# Side-chain swaps in a minibinder against a winged helix DNA-binding protein

The target was a winged helix DNA-binding protein from an unclassified Amycolatopsis, possibly a single domain of it.

Target sequence: MTADRTELNIDVAIFLRRAQLRKQLACEAALATIDLTLPQWGILHAASTQPDSSTHGLALLTGQSDQSAGAVVAGLEKRGLLDRFSAGGRAILHRLTEEGGRLVGQADRTVDEVMQQELGHFSDNDLKTLRRLLRRVVAP

Starting minibinder, 67 residues: MSSSYRERLEALVRPAARYLRRLKARGEVSPEDLEQRIDRFLRYLRRQGFPNVDEARRILEAVIRER

The predicted pose of the binder on its target:
Amino acid sequence: MTADRTELNIDVAIFLRRAQLRKQLACEAALATIDLTLPQWGILHAASTQPDSSTHGLALLTGQSDQSAGAVVAGLEKRGLLDRFSAGGRAILHRLTEEGGRLVGQADRTVDEVMQQELGHFSDNDLKTLRRLLRRVVAP
Amino acid sequence: MSSSYRERLEALVRPAARYLRRLKARGEVSPEDLEQRIDRFLRYLRRQGFPNVDEARRILEAVIRER
Repeated sequence: MTADRTELNIDVAIFLRRAQLRKQLACEAALATIDLTLPQWGILHAASTQPDSSTHGLALLTGQSDQSAGAVVAGLEKRGLLDRFSAGGRAILHRLTEEGGRLVGQADRTVDEVMQQELGHFSDNDLKTLRRLLRRVVAP
Repeated sequence: MSSSYRERLEALVRPAARYLRRLKARGEVSPEDLEQRIDRFLRYLRRQGFPNVDEARRILEAVIRER
């Protein structure tokens, strides 16, 4: 009885890791064609959905350490894709530049196209089921 | 996945090639833009520890030309 559940748990663990790695490689490869890394895209996307975030806020939104997020933010600011400012508080906040906004739009479409390629053989119903189950995995 | 050099290279190259082929087929990239995107990707491969990008370019271009 428990052996069948054990095999299923092990399979799920293996396939979750392999699926994530496959997705990561595909997204990294496609984003490289527009001079972006996956962490850079993550920070730009987070900045687009949560404007005027601190570096720590961006780290939390992307699942990066403060040190990693800080390095990515600094690089994006040097590229002219993020601006820093102080809006009456004592924290330094970040916002997309006009060029950053254009690039994140292109990058979001790139990621969407990759996901269509990797998951296009699933029906909409299967994708909705997968999304529902994955949400339960990441936020029990 | 095997840790062999060739298998790692193909794992990166084929997704990029399929993505660029789709853009080309839909008319969403000019020939000049396509060449720039290929060059950017090959620079990325060098940074990932693949110093001989000539083979990667041949694979990428072959896949892009497939229908």

The site lay mainly on two helical stretches of the target. One presented the small side chains of Ala26, Ala29, Ala30, Ala32 and Thr33, followed by Asp35 in a loop. The other carried Thr110, Glu113, Val114 and Gln117. The binder faced them with its helices 1 and 2.

All structures and effects described here came from computational predictions of the interface, and none was measured. Each variant was compared with its parent, the best design up to that point, and its swaps were carried forward only if it improved on that parent.

## Variant 1: L12Q and Y44E

Binder Leu12, in helix 1, grazed target Leu25 and Ala29, while binder Tyr44, in helix 2, rested on target Ala32. The variant was predicted to bind worse and could not be placed reliably. Polar replacements may have suited this nonpolar patch poorly.

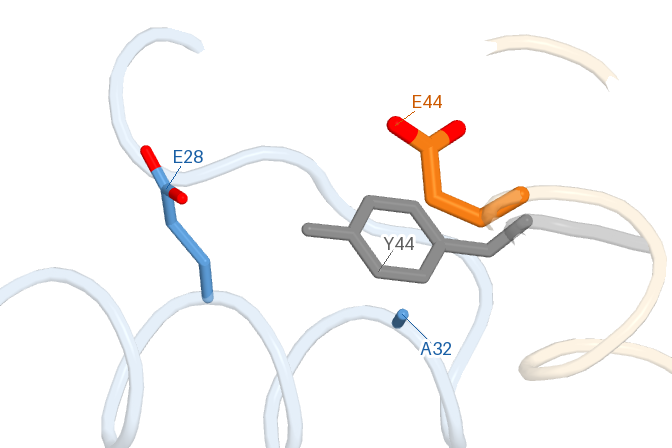
Y44E near target Glu28 and Ala32, with the old side chain gray, the new one orange and target residues blue. Only one of the repeated predictions is pictured each time, with dashes for its possible hydrogen bonds; the description keeps to bonds found in a majority of the models.

## Variant 2: R22H and R40N

Binder Arg22, in helix 1, formed a salt bridge with target Glu113 and hydrogen-bonded to its backbone and to Gln117. Binder Arg40, in helix 2, lay along target Thr33, Ile34 and Asp35. The pair was predicted to be beneficial, and this variant became the parent.

The new Asn40 hydrogen-bonded to the backbone of target Thr33. His22 kept only faint contacts, and binder Arg26 lost its salt bridge to target Glu113. A short amide anchored to the backbone may have outweighed those losses, although neither swap was tested alone.

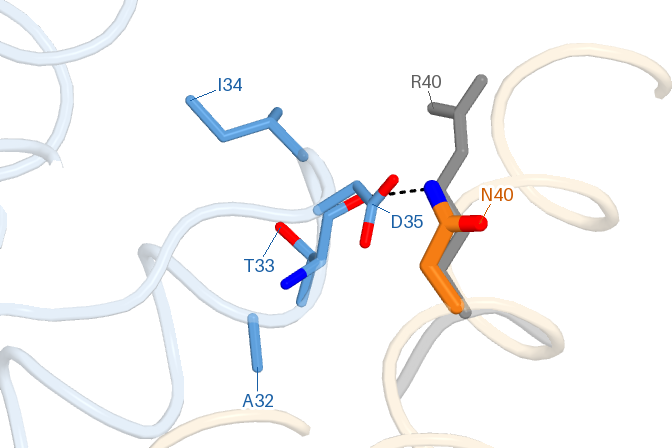
R40N beside target Ala32, Thr33, Ile34 and Asp35.

## Variant 3: A16M and Y44L

Binder Ala16, in helix 1, just reached target Ala29, and binder Tyr44 covered target Ala32. Binding was predicted to be far worse, and no dependable complex emerged. Methionine may have been too bulky between the helices, or leucine a poor substitute for the ring.

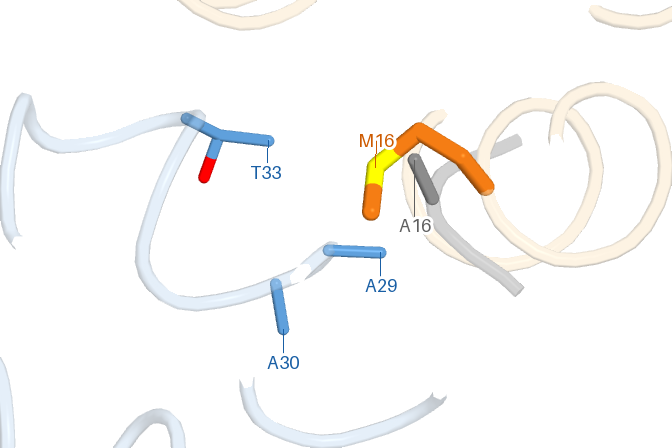
A16M facing target Ala29, Ala30 and Thr33.

## Variant 4: Y19N and R37L

Binder Tyr19, in helix 1, spanned both target stretches through Ala30, Thr110 and Glu113. Binder Arg37, in helix 2, leaned on target Thr33. These swaps were predicted to be strongly deleterious, leaving the binder's position uncertain. Asparagine was probably too short to span the site, though losing the arginine could have mattered as much.

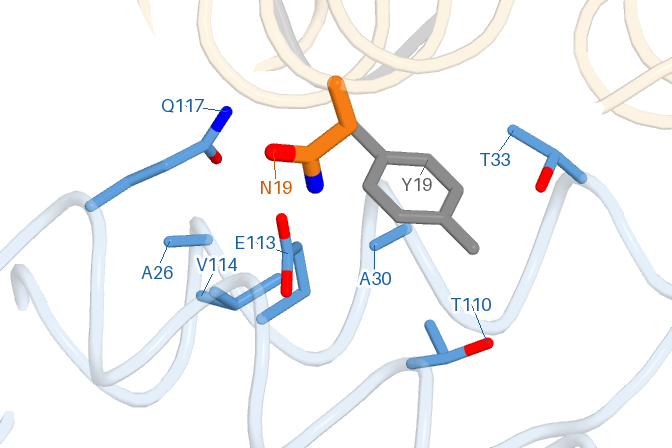
Y19N laid onto the parent's pose, among target residues including Ala30, Thr110, Glu113 and Val114.

## Variant 5: R18K and R37L

Binder Arg18, in helix 1, sat near the like charge of target Arg22, while binder Arg37 contacted target Thr33. The variant was predicted to bind far worse and had no reliable placement. Since lysine preserved the charge at position 18, suspicion fell on R37L, shared with the previous variant.

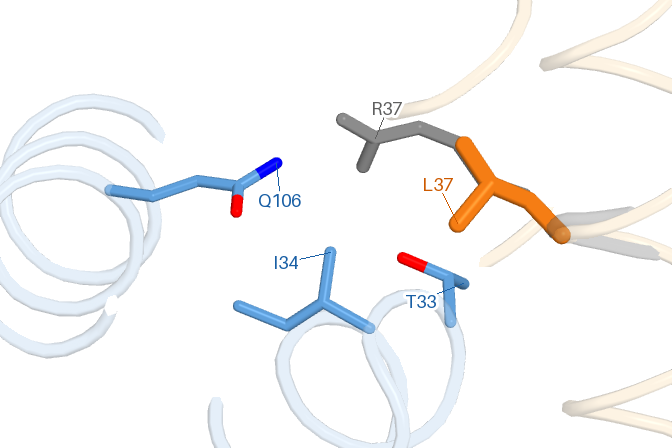
R37L laid onto the parent's pose, near target Thr33, Ile34 and Gln106.

## Variant 6: H22R and R37A

Binder His22 brushed target Glu113 and Gln117, and binder Arg37 lay against target Thr33. Much worse binding was predicted, with no convincing arrangement of the chains. The starting design had accommodated arginine at position 22, so truncating Arg37 seemed the likelier cause.

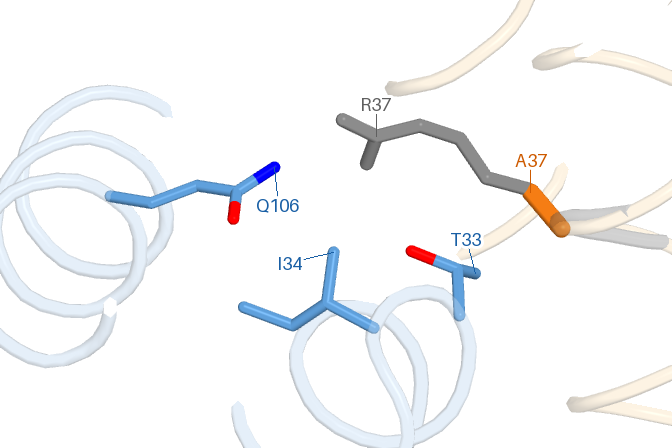
R37A laid onto the parent's pose, near target Thr33, Ile34 and Gln106.

## Variant 7: R18S and Y19T

Binder Arg18 was close to target Arg22, and binder Tyr19 lay across target Ala30, Thr110 and Glu113. Shortening both was predicted to be deleterious.

The new side chains made only glancing contacts, and binder Leu20 left target Thr33. Binder Pro15 reached target Ala29 and binder Arg26 regained its salt bridge, but these gains apparently could not replace the lost packing.

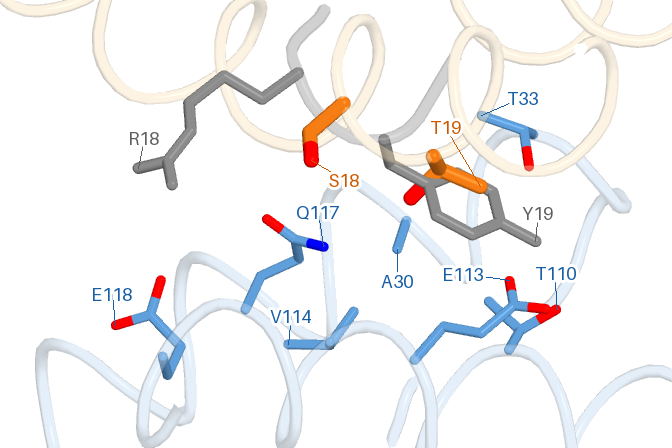
Y19T and R18S with target residues including Ala30, Thr33, Val114 and Gln117.

## Variant 8: N40H and F41I

Binder Asn40 held the backbone of target Thr33, and its helix 2 neighbor Phe41 covered target Ala29 and Ala32. This variant was predicted to bind far worse, and its docking was unresolved. The swaps may have disrupted the hydrogen bond, the fit of a flat ring over the alanines, or both.

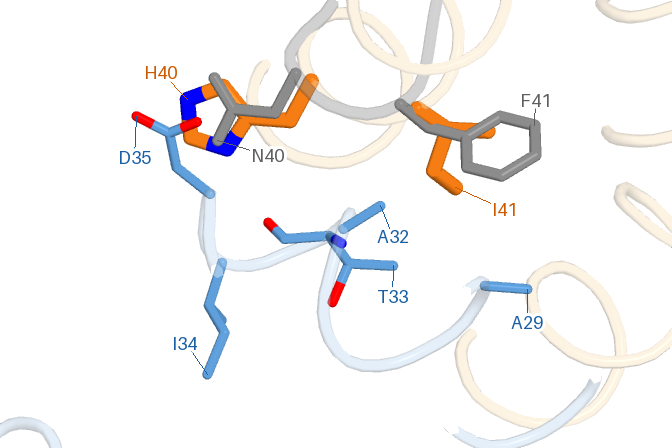
N40H and F41I near target Ala29, Ala32, Thr33 and Asp35.

## Variant 9: N40Q and F41W

The same binder residues, Asn40 on target Thr33 and Phe41 on target Ala29 and Ala32, were exchanged for larger relatives. The prediction was for worse binding.

Gln40 touched target Thr33 and Asp35 without the backbone hydrogen bond. Trp41 lay on target Ala29 and Thr33, while binder Leu20 lost contact with that threonine. Size therefore seemed to matter here even when the chemistry was conserved.

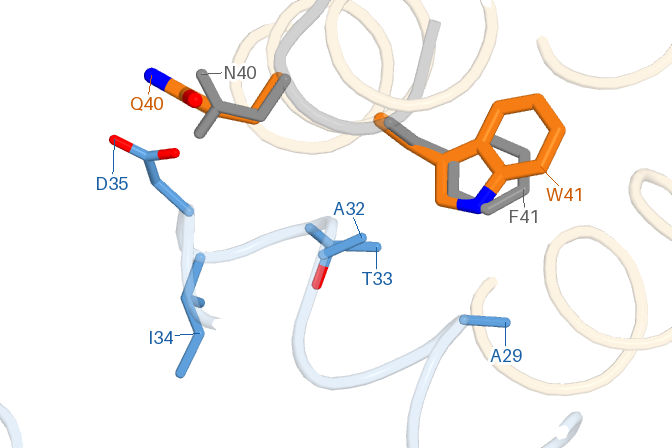
N40Q and F41W near target Ala29, Ala32, Thr33 and Asp35.

## Variant 10: H22R and N52D

Binder His22 lightly touched target Glu113 and Gln117, whereas Asn52, in a binder loop, had no lasting target contact. The combination was predicted to be deleterious.

Yet binder Arg22 and Arg26 both formed salt bridges with target Glu113, and binder Tyr19 and Phe41 gained contacts too. The contacts did not explain this result.

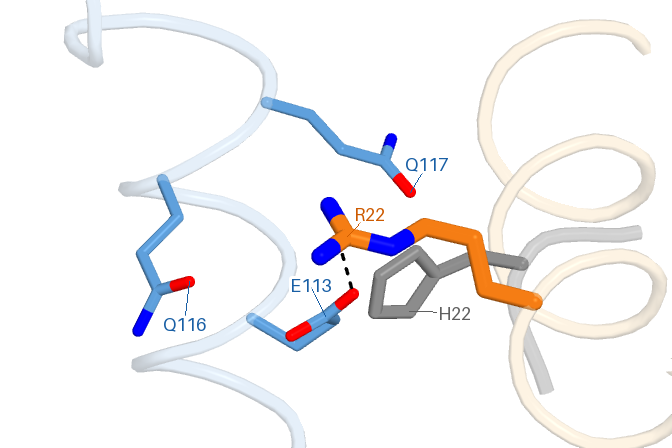
H22R beside target Glu113, Gln116 and Gln117.

## Variant 11: R37F and F41N

Binder Arg37 met target Thr33, and binder Phe41 sat over target Ala29 and Ala32. With both replaced, the design was predicted to bind far worse and found no trustworthy pose. Asparagine probably covered the alanines poorly, and a rigid ring may not have substituted for flexible, charged arginine.

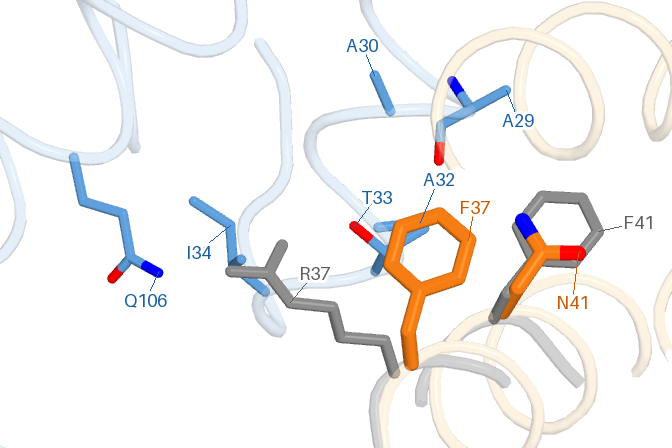
R37F and F41N laid onto the parent's pose, near target Ala29, Ala32, Thr33 and Gln106.

## Variant 12: A11E and L23K

Neither Ala11 nor Leu23, both in binder helix 1, touched the target consistently. The variant was predicted to bind better and became the parent.

Glu11 reached target Leu25, and Lys23 formed a salt bridge with target Glu113. Either could have helped, the first by extending the packed surface and the second by complementing an acidic residue.

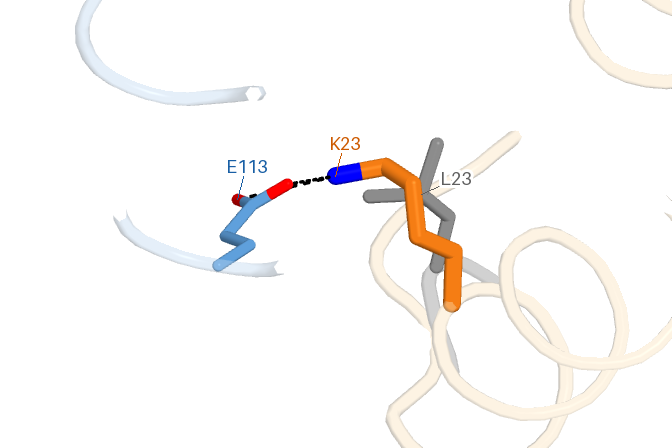
L23K beside target Glu113.

## Variant 13: L12M and H22R

Binder Leu12 skimmed target Leu25 and Ala29, and binder His22 now rested on target Gln117. The swaps were predicted to be neutral and were not kept.

Binder Arg22 retained the Gln117 contact, while Met12 found no steady partner. Binder Glu11 left target Leu25, and binder Arg47 lost a salt bridge to target Asp35, suggesting that neither interaction was essential.

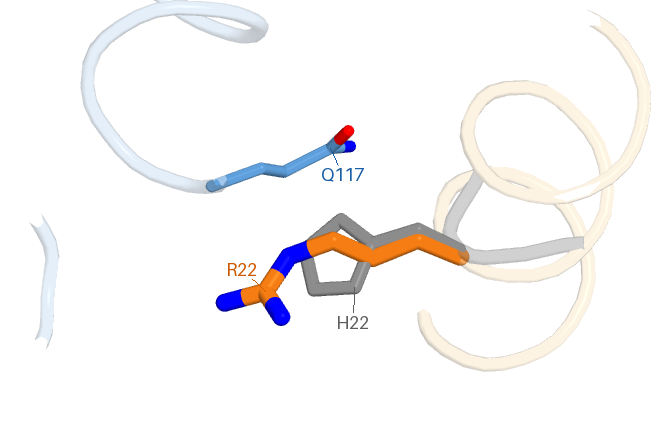
H22R beside target Gln117.

## Variant 14: R37H and R43E

In this parent, binder Arg37 both touched and hydrogen-bonded to target Thr33. Binder Arg43, also in helix 2, grazed target Asp35. A strongly deleterious effect was predicted.

His37 still contacted target Thr33, bonding to its backbone, and binder Tyr19 traded packing on target Val114 for a hydrogen bond to Thr110. Glu43 made no steady contact. Losing positive charge near target Asp35, or losing arginine's reach, may have been responsible.

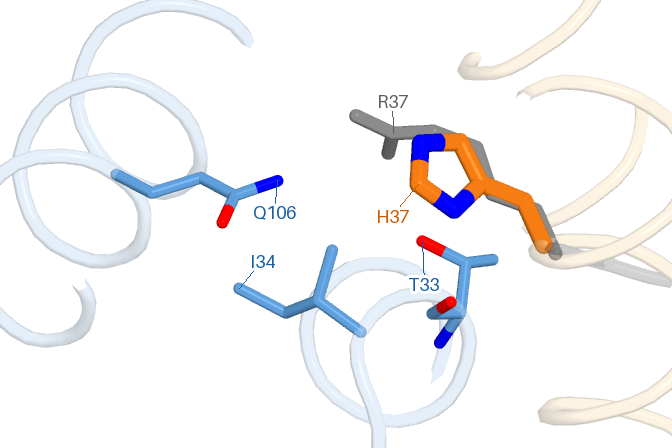
R37H near target Thr33, Ile34 and Gln106.

## Variant 15: P15A and H22R

Binder Pro15, within helix 1, sat against target Ala26, and binder His22 against target Gln117. Better binding was predicted, and both swaps passed into the new parent.

Ala15 lightly touched target Leu25, Ala26 and Ala29, while binder Arg22 stayed on target Gln117. Earlier in the helix, binder Arg8 gained a salt bridge to target Glu28, and binder Leu12 settled onto target Leu25 and Glu28. Binder Tyr19 lost target Thr110. Proline distorts helices, so its removal may have let this segment lie closer, although P15A was never tested alone.

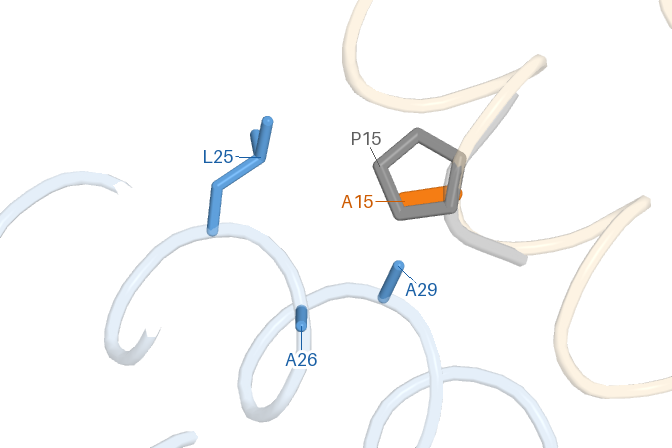
P15A facing target Leu25, Ala26 and Ala29.

## Variant 16: A16T and L20A

In binder helix 1, Ala16 brushed target Ala29 and Leu20 pressed on target Thr33. The variant was predicted to bind far worse.

Thr16 made only marginal contacts and Ala20 no steady ones. Binder Tyr19 also lost its packing on target Glu113 and Val114, as did binder Phe41 on target Ala29. Adding a branched side chain and removing nearby bulk probably unsettled the center of the interface.

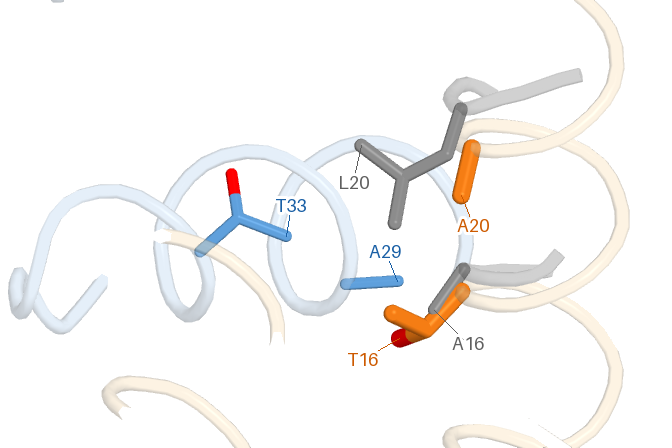
A16T and L20A facing target Ala29 and Thr33.

## Variant 17: E11G and E28Q

Binder Glu11 lay on target Leu25, and Glu28, in a binder loop, was near the like charge of target Glu113. The pair was predicted to be neutral, so the parent stayed.

Gly11 and Gln28 only grazed those same partners. Reduced repulsion may have offset lost packing, or both may have mattered little.

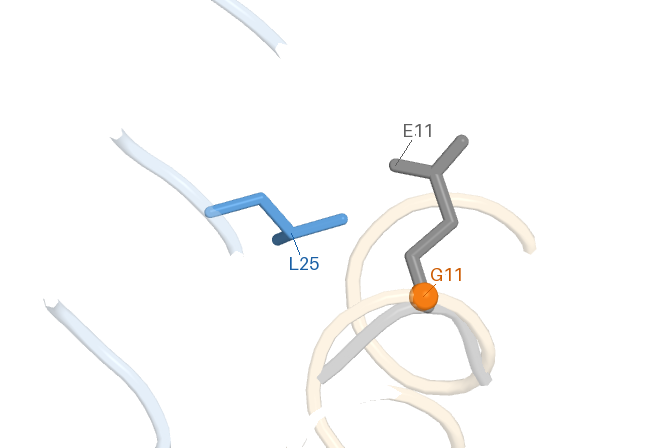
E11G beside target Leu25.

## Variant 18: R8I and R22Y

Binder Arg8 formed a salt bridge with target Glu28, and binder Arg22 rested on target Gln117. This variant was predicted to bind about as well as the parent and was not kept.

Ile8 lost the bridge and only brushed target Leu25. Tyr22 lay against target Glu113 and Gln117 and hydrogen-bonded to Gln116. Binder Arg18 and Tyr19 gained contacts while Leu12, Phe41 and Tyr44 lost some, so the changes may have canceled.

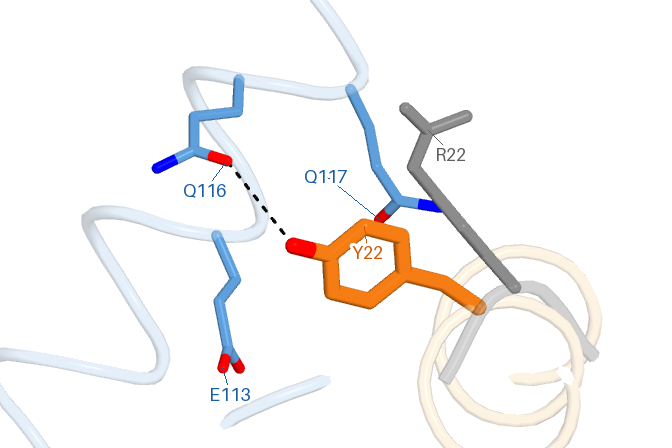
R22Y beside target Glu113, Gln116 and Gln117.

## The final design

Variant 15 was the best overall and was predicted to bind far better than the start. It carried A11E, P15A, L23K and R40N, with position 22 back to arginine.

Final sequence: MSSSYRERLEELVRAAARYLRRKKARGEVSPEDLEQRIDNFLRYLRRQGFPNVDEARRILEAVIRER

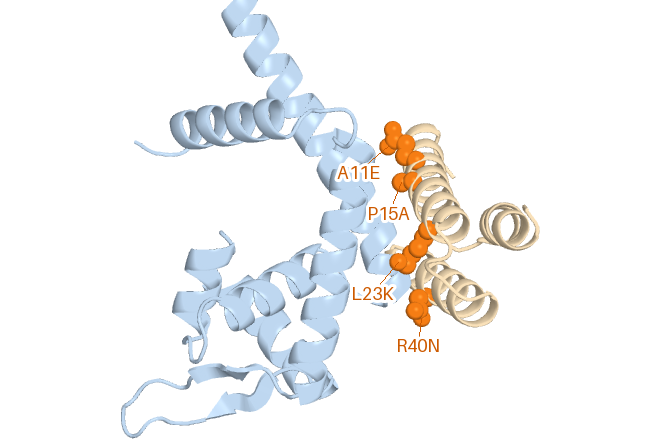
The final complex, with the target pale blue, the binder pale orange and side chains that differ from the start as orange spheres.

## What this target wanted from a binder

The predictions favored close packing over the target's alanine-rich helix, with aromatic rings at binder positions 19, 41 and 44, leucine at 20 and small alanines at 15 and 16. Around target Thr33 they favored a long arginine at binder position 37 and a short, backbone-bonding asparagine at 40. At the edges, binder Arg8, Lys23 and Arg47 complemented target Glu28, Glu113 and Asp35, respectively, while binder positions 8, 11 and 22 tolerated quite different side chains.

Because swaps always came in pairs, these preferences remained inferences. The clearest thing to avoid was replacing binder Arg37, since every variant that did so was predicted to bind far worse. The predictions also disfavored variants that shrank binder Tyr19 or Leu20, enlarged Ala16 or Asn40, or replaced Phe41 or Tyr44.